Biochemist: How does a nanobody grip a patch of helix and loop where acidic side chains, which favor water, sit among a few nonpolar ones? The target is a Legionella sensory histidine-kinase / response regulator, possibly just one domain of it.

Target sequence: MSYPIHILIVEDSEIAQMAIEASLAQHGCIVDVAHDAECALQKAHSHHYDVILMDINLGSGLDGFDLAAQIKSQSVLNKKTSIAAVTSHIEPEYRDKAKAVGMVGYFNKPFTHQHAEKIVGFVKNNQLVRILSHMK

Starting nanobody: QVQLQESGGGLVQPGGSLRLSCAASGSIRNNDFVGWYRQAPGKQREPVAISLSPDVAEYAEPVKGRFTISRDNAQNKVYLQMNSLKPEDTAVYYCWLRKYGGTPKSWGQGTQVTVSS

Predicted starting complex, target first:
């Protein structure tokens, strides 16, 4: 049995949470949900994730780019964890910033089956690369 | 709507330097996007530099290593330091601002930079 993929979703919208969870669960992912920054930091402190899906606009004006930076700098378990944006922002500056701060993907809402496939494929490929480099 | 006004343009010899300023009528926050475009005679407006945050900037390839974008959020200003200027840098330079949260860009009126012997 292959290693299950663990994903943290940081999303304040219940409808968006359900859509992302459902798509990822169909691919066999284990999904945790954080509805705000405090919950996300607590979960990242307590558990390692293979990828974090970050809403850039977390409601109340919270900045998902800042939260992503905090996770990378403060979480021992997730300092190397890949973060991808899942967001309704279509303006090119948001995508440019995501790339510049090292996010591995940028997915506009609504979250789709094809988005889930890309994320799962990315995680599996990253696991394969780690396995192959240890065999050298 | 934030109003923007550029200044600091002028005539300079090749190899010279200029510093452009852009004054904003409202606050510039850390997560706001600010940048510079330029338009040379007979050409389309093209990007020059963008400040994605106080610590993150990107530059168009022709200006990398010569131009530096910066901001002073306390004074609501954006700057473009232009070094090693070339005749092909001759253009009207426009600053722009997009407030975080999906607002439209605000544009300045532009300032002329002319690089000529």
């Amino acid at each position: 049995m292959s290693y299950p993929i663990h994903i943290l979703i940081v999303e304040d919208s219940e409808i968006a949470q359900m859509a992302i969870e459902a798509s990822l669960a169909q691919h066999g992912c284990i999904v945790d949900v954080a509805h705000d920054a405090e919950c996300a930091l607590q979960k990242a402190h307590s558990h390692h994730y293979d990828v974090i899906l970050m809403d850039i606009n977390l409601g109340s004006g919270l900045d998902g780019f800042d939260l992503a930076a905090q996770i990378k700098s403060q979480s021992v378990l997730n300092k190397k964890t890949s973060i991808a944006a899942v967001t309704s922002h279509i303006e090119p500056e948001y995508r440019d910033k995501a790339k510049a701060v090292g996010m591995v993907g940028y997915f506009n809402k609504p979250f789709t089956h094809q988005h889930a496939e890309k994320i799962v494929g990315f995680v599996k490929n990253n696991q394969l690369v780690r396995i192959l480099s240890h065999m050298k | 709507q934030v109003q923007l006004q550029e200044s600091g343009g002028g005539l300079v010899q090749p190899g010279g330097s200029l510093r452009l300023s852009c004054a904003a009528s409202g606050s510039i926050r850390n997560n706001d996007f600010v940048g510079w475009y330029r338009q040379a005679p007979g050409k389309q407006r093209e990007p020059v530099a963008i400040s994605l945050s106080p610590d993150v900037a990107e530059y168009a390839e022709p200006v990398k290593g010569r131009f530096t974008i910066s901001r002073d959020n306390a004074q609501n200003k954006v700057y473009l330091q232009m070094n090693s200027l070339k005749p092909e840098d001759t253009a009207v330079y426009y600053c722009w601002l997009r407030k975080y949260g999906g607002t439209p860009k605000s544009w300045g009126q532009g300032t002329q930079v002319t690089v000529s012997s």

Structural biologist: Every structure and binding effect here is a model's prediction, not a measurement. Numbering is sequential along each chain, not by an antibody scheme.

Biochemist: The first step mutates the nanobody's valine 56 to isoleucine in CDR2 and lysine 105 to arginine in CDR3. What happens?

Structural biologist: It ranks lower than the start, which remains the running best. Val56 grazes target Ala100, and Lys105 forms a salt bridge with target Glu93. Both mutations are conservative, yet the model cannot place the variant reliably, so contacts don't explain the loss.

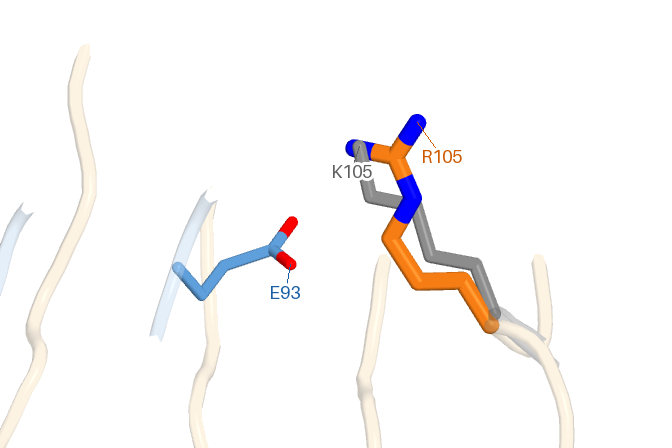
Lysine 105 to arginine on the earlier pose, with the old side chain gray, the new one orange and target Glu93 blue. Only one of the repeated predictions is pictured each time, with dashes for its possible hydrogen bonds; a bond that most other predictions lack is treated as absent in the text.

Biochemist: What about tyrosine 100 to leucine, in CDR3, with lysine 105 to serine?

Structural biologist: A predicted loss, with no dependable placement. Tyr100 hydrogen-bonds to the target's Asp63 and Ile56 backbone, and rests against its Asp63, Phe65 and Tyr94. Leucine cannot make those bonds, nor serine the salt bridge.

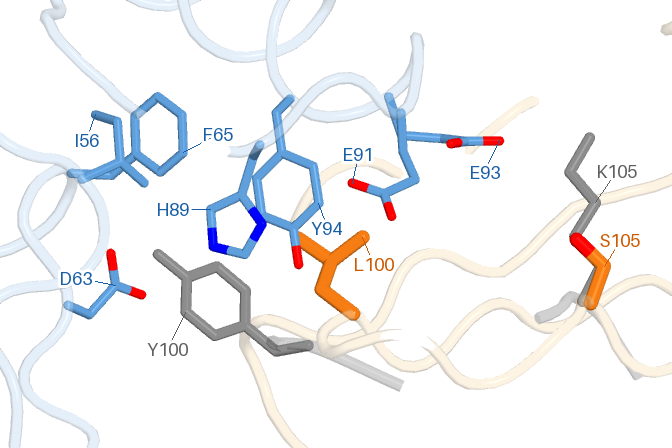
Tyrosine 100 to leucine and lysine 105 to serine, overlaid near target Asp63, Glu93 and Tyr94.

Biochemist: And leucine 52 to phenylalanine in CDR2, with glycine 102 to glutamate in CDR3?

Structural biologist: The modelled interface deteriorates. Leu52 lies against target Asp96 and Lys97, and Gly102's backbone hydrogen-bonds to target Tyr94. The new arrangement is uncertain, but extra bulk or another acid may fit poorly.

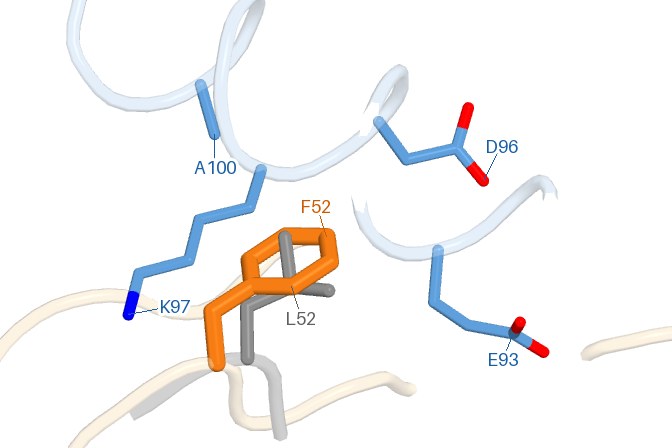
Leucine 52 to phenylalanine beside target Asp96 and Lys97.

Biochemist: Tyrosine 100 to phenylalanine, with lysine 105 to arginine?

Structural biologist: A predicted gain, and both enter the running best. Phe100 gives up the hydroxyl's hydrogen bonds but nestles against target Ile56, Asp63 and Tyr94, while Arg105 keeps the bridge to target Glu93. The ring may matter more than the hydroxyl, though neither mutation is isolated.

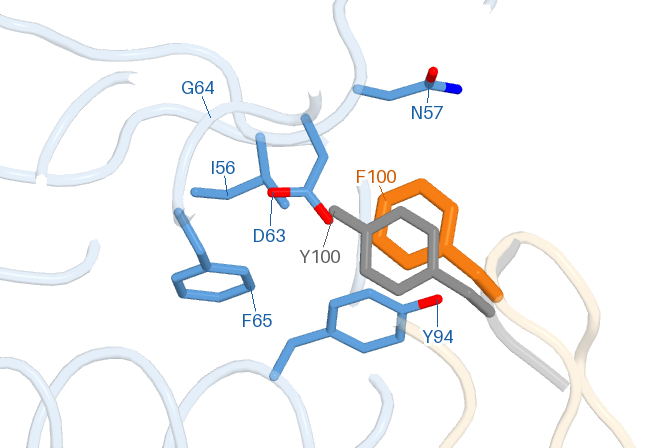
Tyrosine 100 to phenylalanine among target Ile56, Asp63 and Tyr94.

Biochemist: From there, arginine 98 to tyrosine in CDR3, and phenylalanine 100 to tyrosine?

Structural biologist: That ranks far lower, with no reliable pose. Arg98 lies along target Glu91 and Glu93, forming a salt bridge with the latter. Neutral tyrosine cannot replace that charge, a plausible cause.

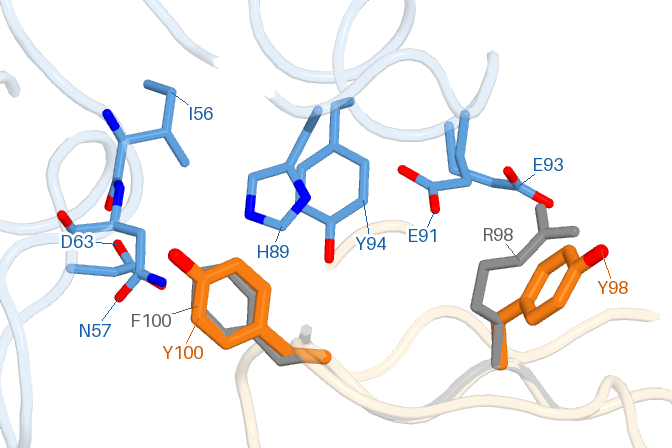
Arginine 98 to tyrosine and phenylalanine 100 to tyrosine, overlaid near target Asp63, Glu91 and Glu93.

Biochemist: How about arginine 98 to lysine and arginine 105 to lysine?

Structural biologist: It is less likely to bind, by the model. Lys105 still bridges to target Glu93. Lys98 touches both glutamates but loses its salt bridge, and the nanobody's Ile50 loses contact with target Glu93. Arginine's broad guanidinium group may offer something beyond charge.

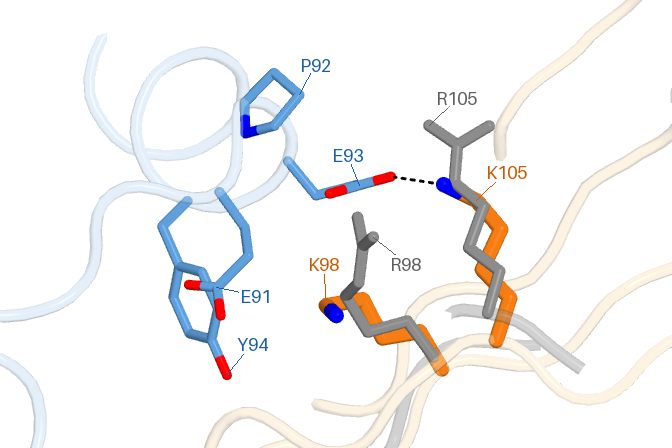
Arginine 98 to lysine and arginine 105 to lysine beside target Glu91 and Glu93.

Biochemist: Phenylalanine 33 to isoleucine in CDR1, with arginine 105 to lysine?

Structural biologist: A large predicted loss, leaving the new contacts unknown. Phe33 sits against target Glu93, Tyr94 and Lys97, which branched isoleucine may cover poorly. Lysine retains the charge at 105 but could contribute too.

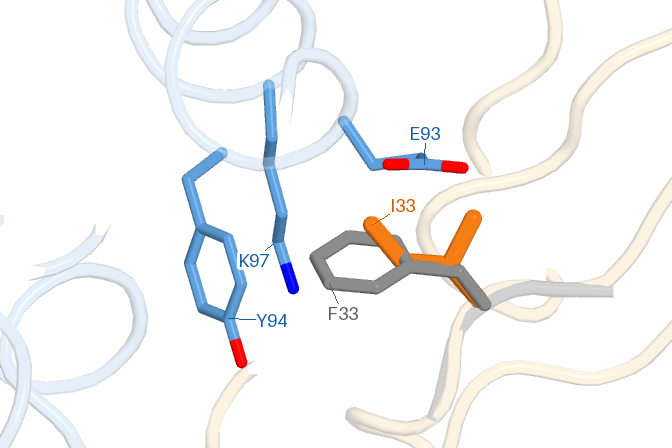
Phenylalanine 33 to isoleucine, overlaid near target Glu93, Tyr94 and Lys97.

Biochemist: Isoleucine 50 to tryptophan and valine 56 to isoleucine, both in CDR2?

Structural biologist: The modelled interface improves greatly, making this the running best. Where Ile50 leans on target Glu93, Trp50 hydrogen-bonds to target Asp96, and its indole NH is a donor that isoleucine's side chain lacks. Ile56 only brushes target Ala100 and Val101. Nearby, Leu52 gains contact with target Glu93, while Phe33 loses target Lys97. The new hydrogen bond is a plausible explanation, but the mutations arrive together.

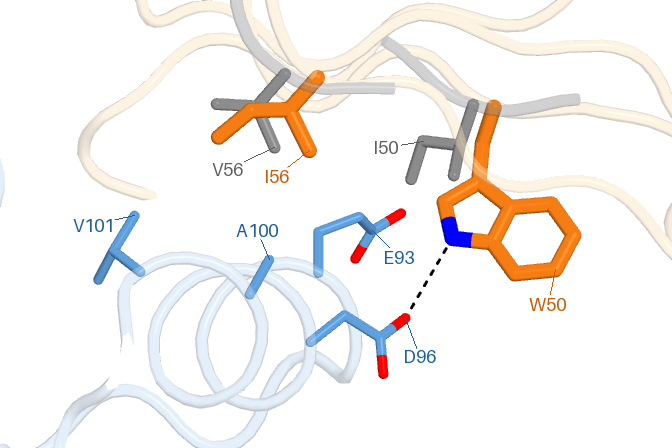
Isoleucine 50 to tryptophan and valine 56 to isoleucine beside target Asp96, Ala100 and Val101.

Biochemist: Next, serine 53 to aspartate in CDR2, with arginine 105 to histidine?

Structural biologist: It ranks far below the new running best and has no clear placement. Ser53 only skims target Lys97. Aspartate adds negative charge near an acidic surface, and mostly neutral histidine probably forfeits the bridge to target Glu93.

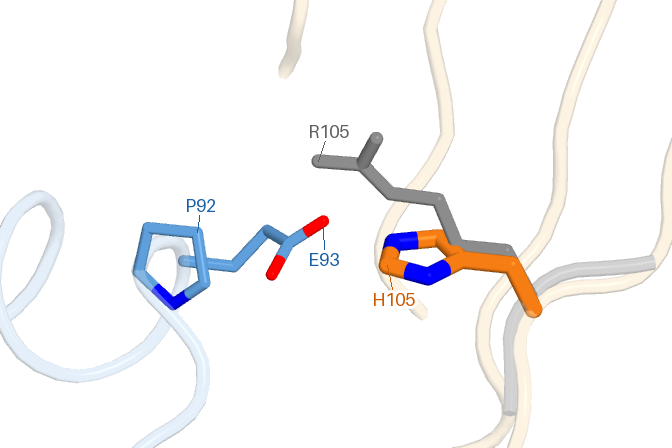
Arginine 105 to histidine, overlaid near target Pro92 and Glu93.

Biochemist: Phenylalanine 33 to isoleucine, with phenylalanine 100 to tyrosine?

Structural biologist: Binding is much less likely, by the model. In the running best both rings touch target Tyr94, and Phe100 also meets target Ile56, Asn57 and Asp63. Removing one ring and adding a hydroxyl to the other may disturb that packing, though the pose is unresolved.

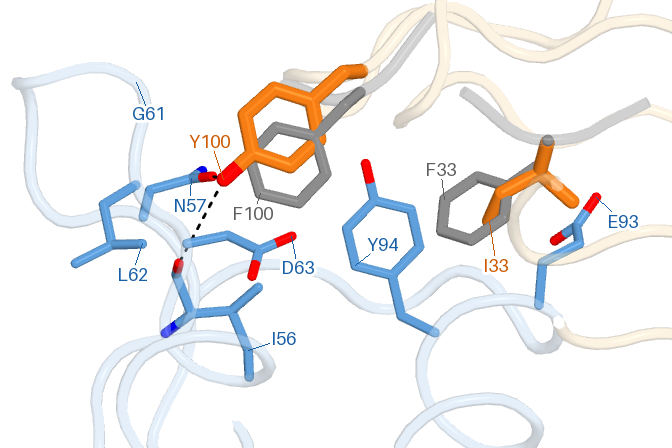
Phenylalanine 33 to isoleucine and phenylalanine 100 to tyrosine near target Asp63, Glu93 and Tyr94.

Biochemist: Phenylalanine 33 to aspartate and arginine 105 to proline?

Structural biologist: The modelled interface deteriorates sharply, with no trustworthy geometry. Both original residues contact target Glu93. Aspartate could repel it, while proline removes the salt bridge and constrains the backbone.

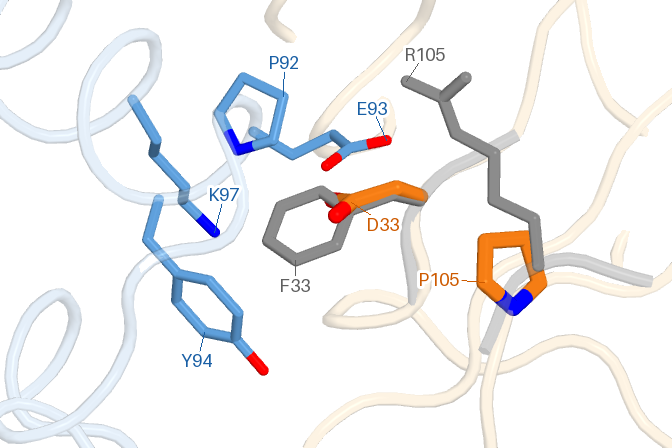
Phenylalanine 33 to aspartate and arginine 105 to proline, overlaid near target Glu93 and Tyr94.

Biochemist: What of asparagine 31 to tyrosine in CDR1, with phenylalanine 100 to histidine?

Structural biologist: A large predicted loss, without a settled pose. Asn31 hydrogen-bonds to target Asp63, and tyrosine may be too long to do so. Histidine offers a smaller, more polar ring for Phe100's packing.

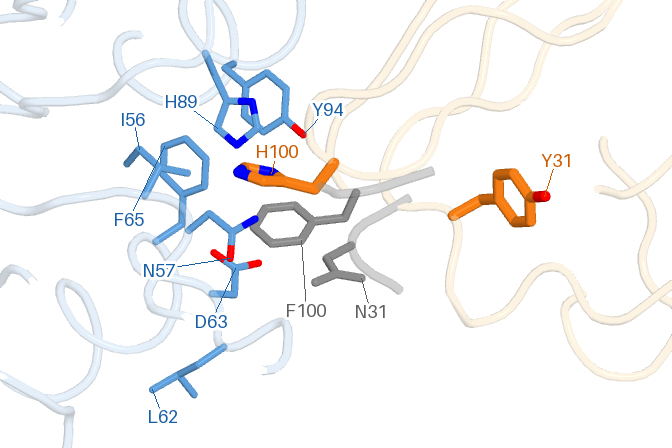
Asparagine 31 to tyrosine and phenylalanine 100 to histidine, overlaid near target Ile56, Asp63 and Tyr94.

Biochemist: Phenylalanine 33 to histidine, with arginine 98 to lysine?

Structural biologist: This ranks much lower and cannot be placed with confidence. Histidine may cover target Tyr94 less well, and Lys98 may again miss the bridge to target Glu93.

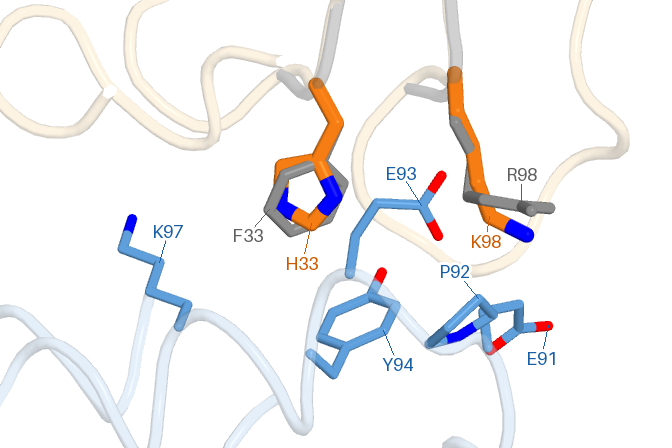
Phenylalanine 33 to histidine and arginine 98 to lysine, overlaid near target Glu91, Glu93 and Tyr94.

Biochemist: Arginine 98 to isoleucine and phenylalanine 100 to leucine?

Structural biologist: By the model, it is far less likely to bind. Its contacts are uncertain, but it lacks both a charge facing target Glu93 and a ring against target Tyr94. Hydrophobicity alone seems insufficient.

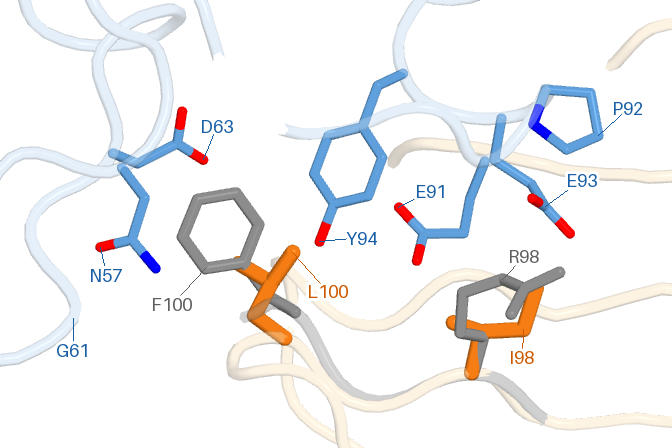
Arginine 98 to isoleucine and phenylalanine 100 to leucine, overlaid near target Asp63, Glu93 and Tyr94.

Biochemist: And phenylalanine 33 to leucine, with glycine 102 to arginine?

Structural biologist: The predicted loss is large, and the pose unclear. Gly102 lightly touches target His89, Glu91 and Tyr94, where arginine may lack room despite its suitable charge. Leucine also lacks Phe33's flat face.

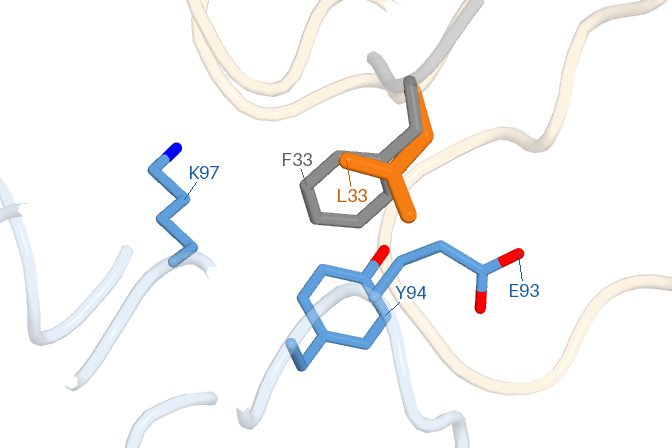
Phenylalanine 33 to leucine beside target Glu93, Tyr94 and Lys97.

Biochemist: Asparagine 31 to leucine, with lysine 99 to alanine in CDR3?

Structural biologist: It ranks far lower, with no convincing placement. Leucine's side chain cannot hydrogen-bond to target Asp63. Lys99 hardly reaches target Tyr94, but its charge might help near this acidic site.

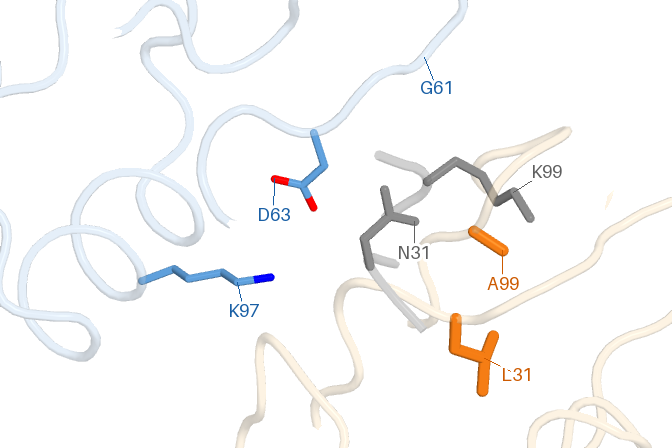
Asparagine 31 to leucine and lysine 99 to alanine, overlaid near target Gly61, Asp63 and Lys97.

Biochemist: Phenylalanine 33 to leucine and leucine 52 to serine?

Structural biologist: The modelled interface deteriorates greatly. Leu52 presses against target Glu93, Asp96 and Lys97, and its backbone hydrogen-bonds to that lysine. Shrinking it along with Phe33 probably strips away packing, though no reliable pose confirms this.

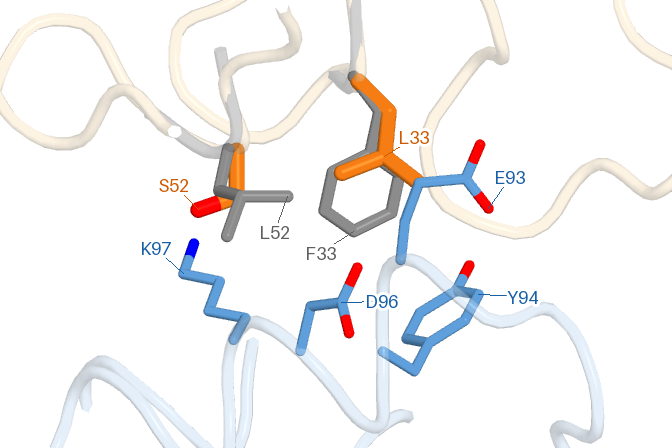
Phenylalanine 33 to leucine and leucine 52 to serine, overlaid near target Glu93, Asp96 and Lys97.

Biochemist: Which design is best overall?

Structural biologist: The one carrying Trp50, Ile56, Phe100 and Arg105. It ranks far higher than the start, with moderate confidence in its predicted interface.

Final nanobody: QVQLQESGGGLVQPGGSLRLSCAASGSIRNNDFVGWYRQAPGKQREPVAWSLSPDIAEYAEPVKGRFTISRDNAQNKVYLQMNSLKPEDTAVYYCWLRKFGGTPRSWGQGTQVTVSS

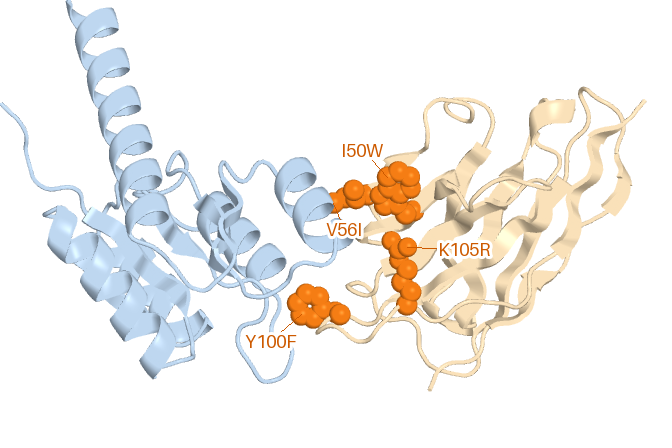
The final complex, with the target pale blue, the nanobody pale orange and its mutated side chains as orange spheres.

Biochemist: So what does this target want from a binder?

Structural biologist: The predictions favor surrounding target Glu93 with salt bridges from the nanobody's Arg98 and Arg105, and packing from its Phe33, Leu52 and Trp96. They favor phenylalanines at 33 and 100 against target Tyr94, which also hydrogen-bonds to the nanobody's Gly101 backbone. Neutral hydrogen-bond donors suit the aspartates: Asn31 for target Asp63 and Trp50 for target Asp96.

Because the mutations come in pairs, individual preferences remain inferences. Still, the predictions argue against replacing those phenylalanines or arginines, losing the donor at 31, resizing Leu52, enlarging Gly102, or adding acids opposite this already acidic surface.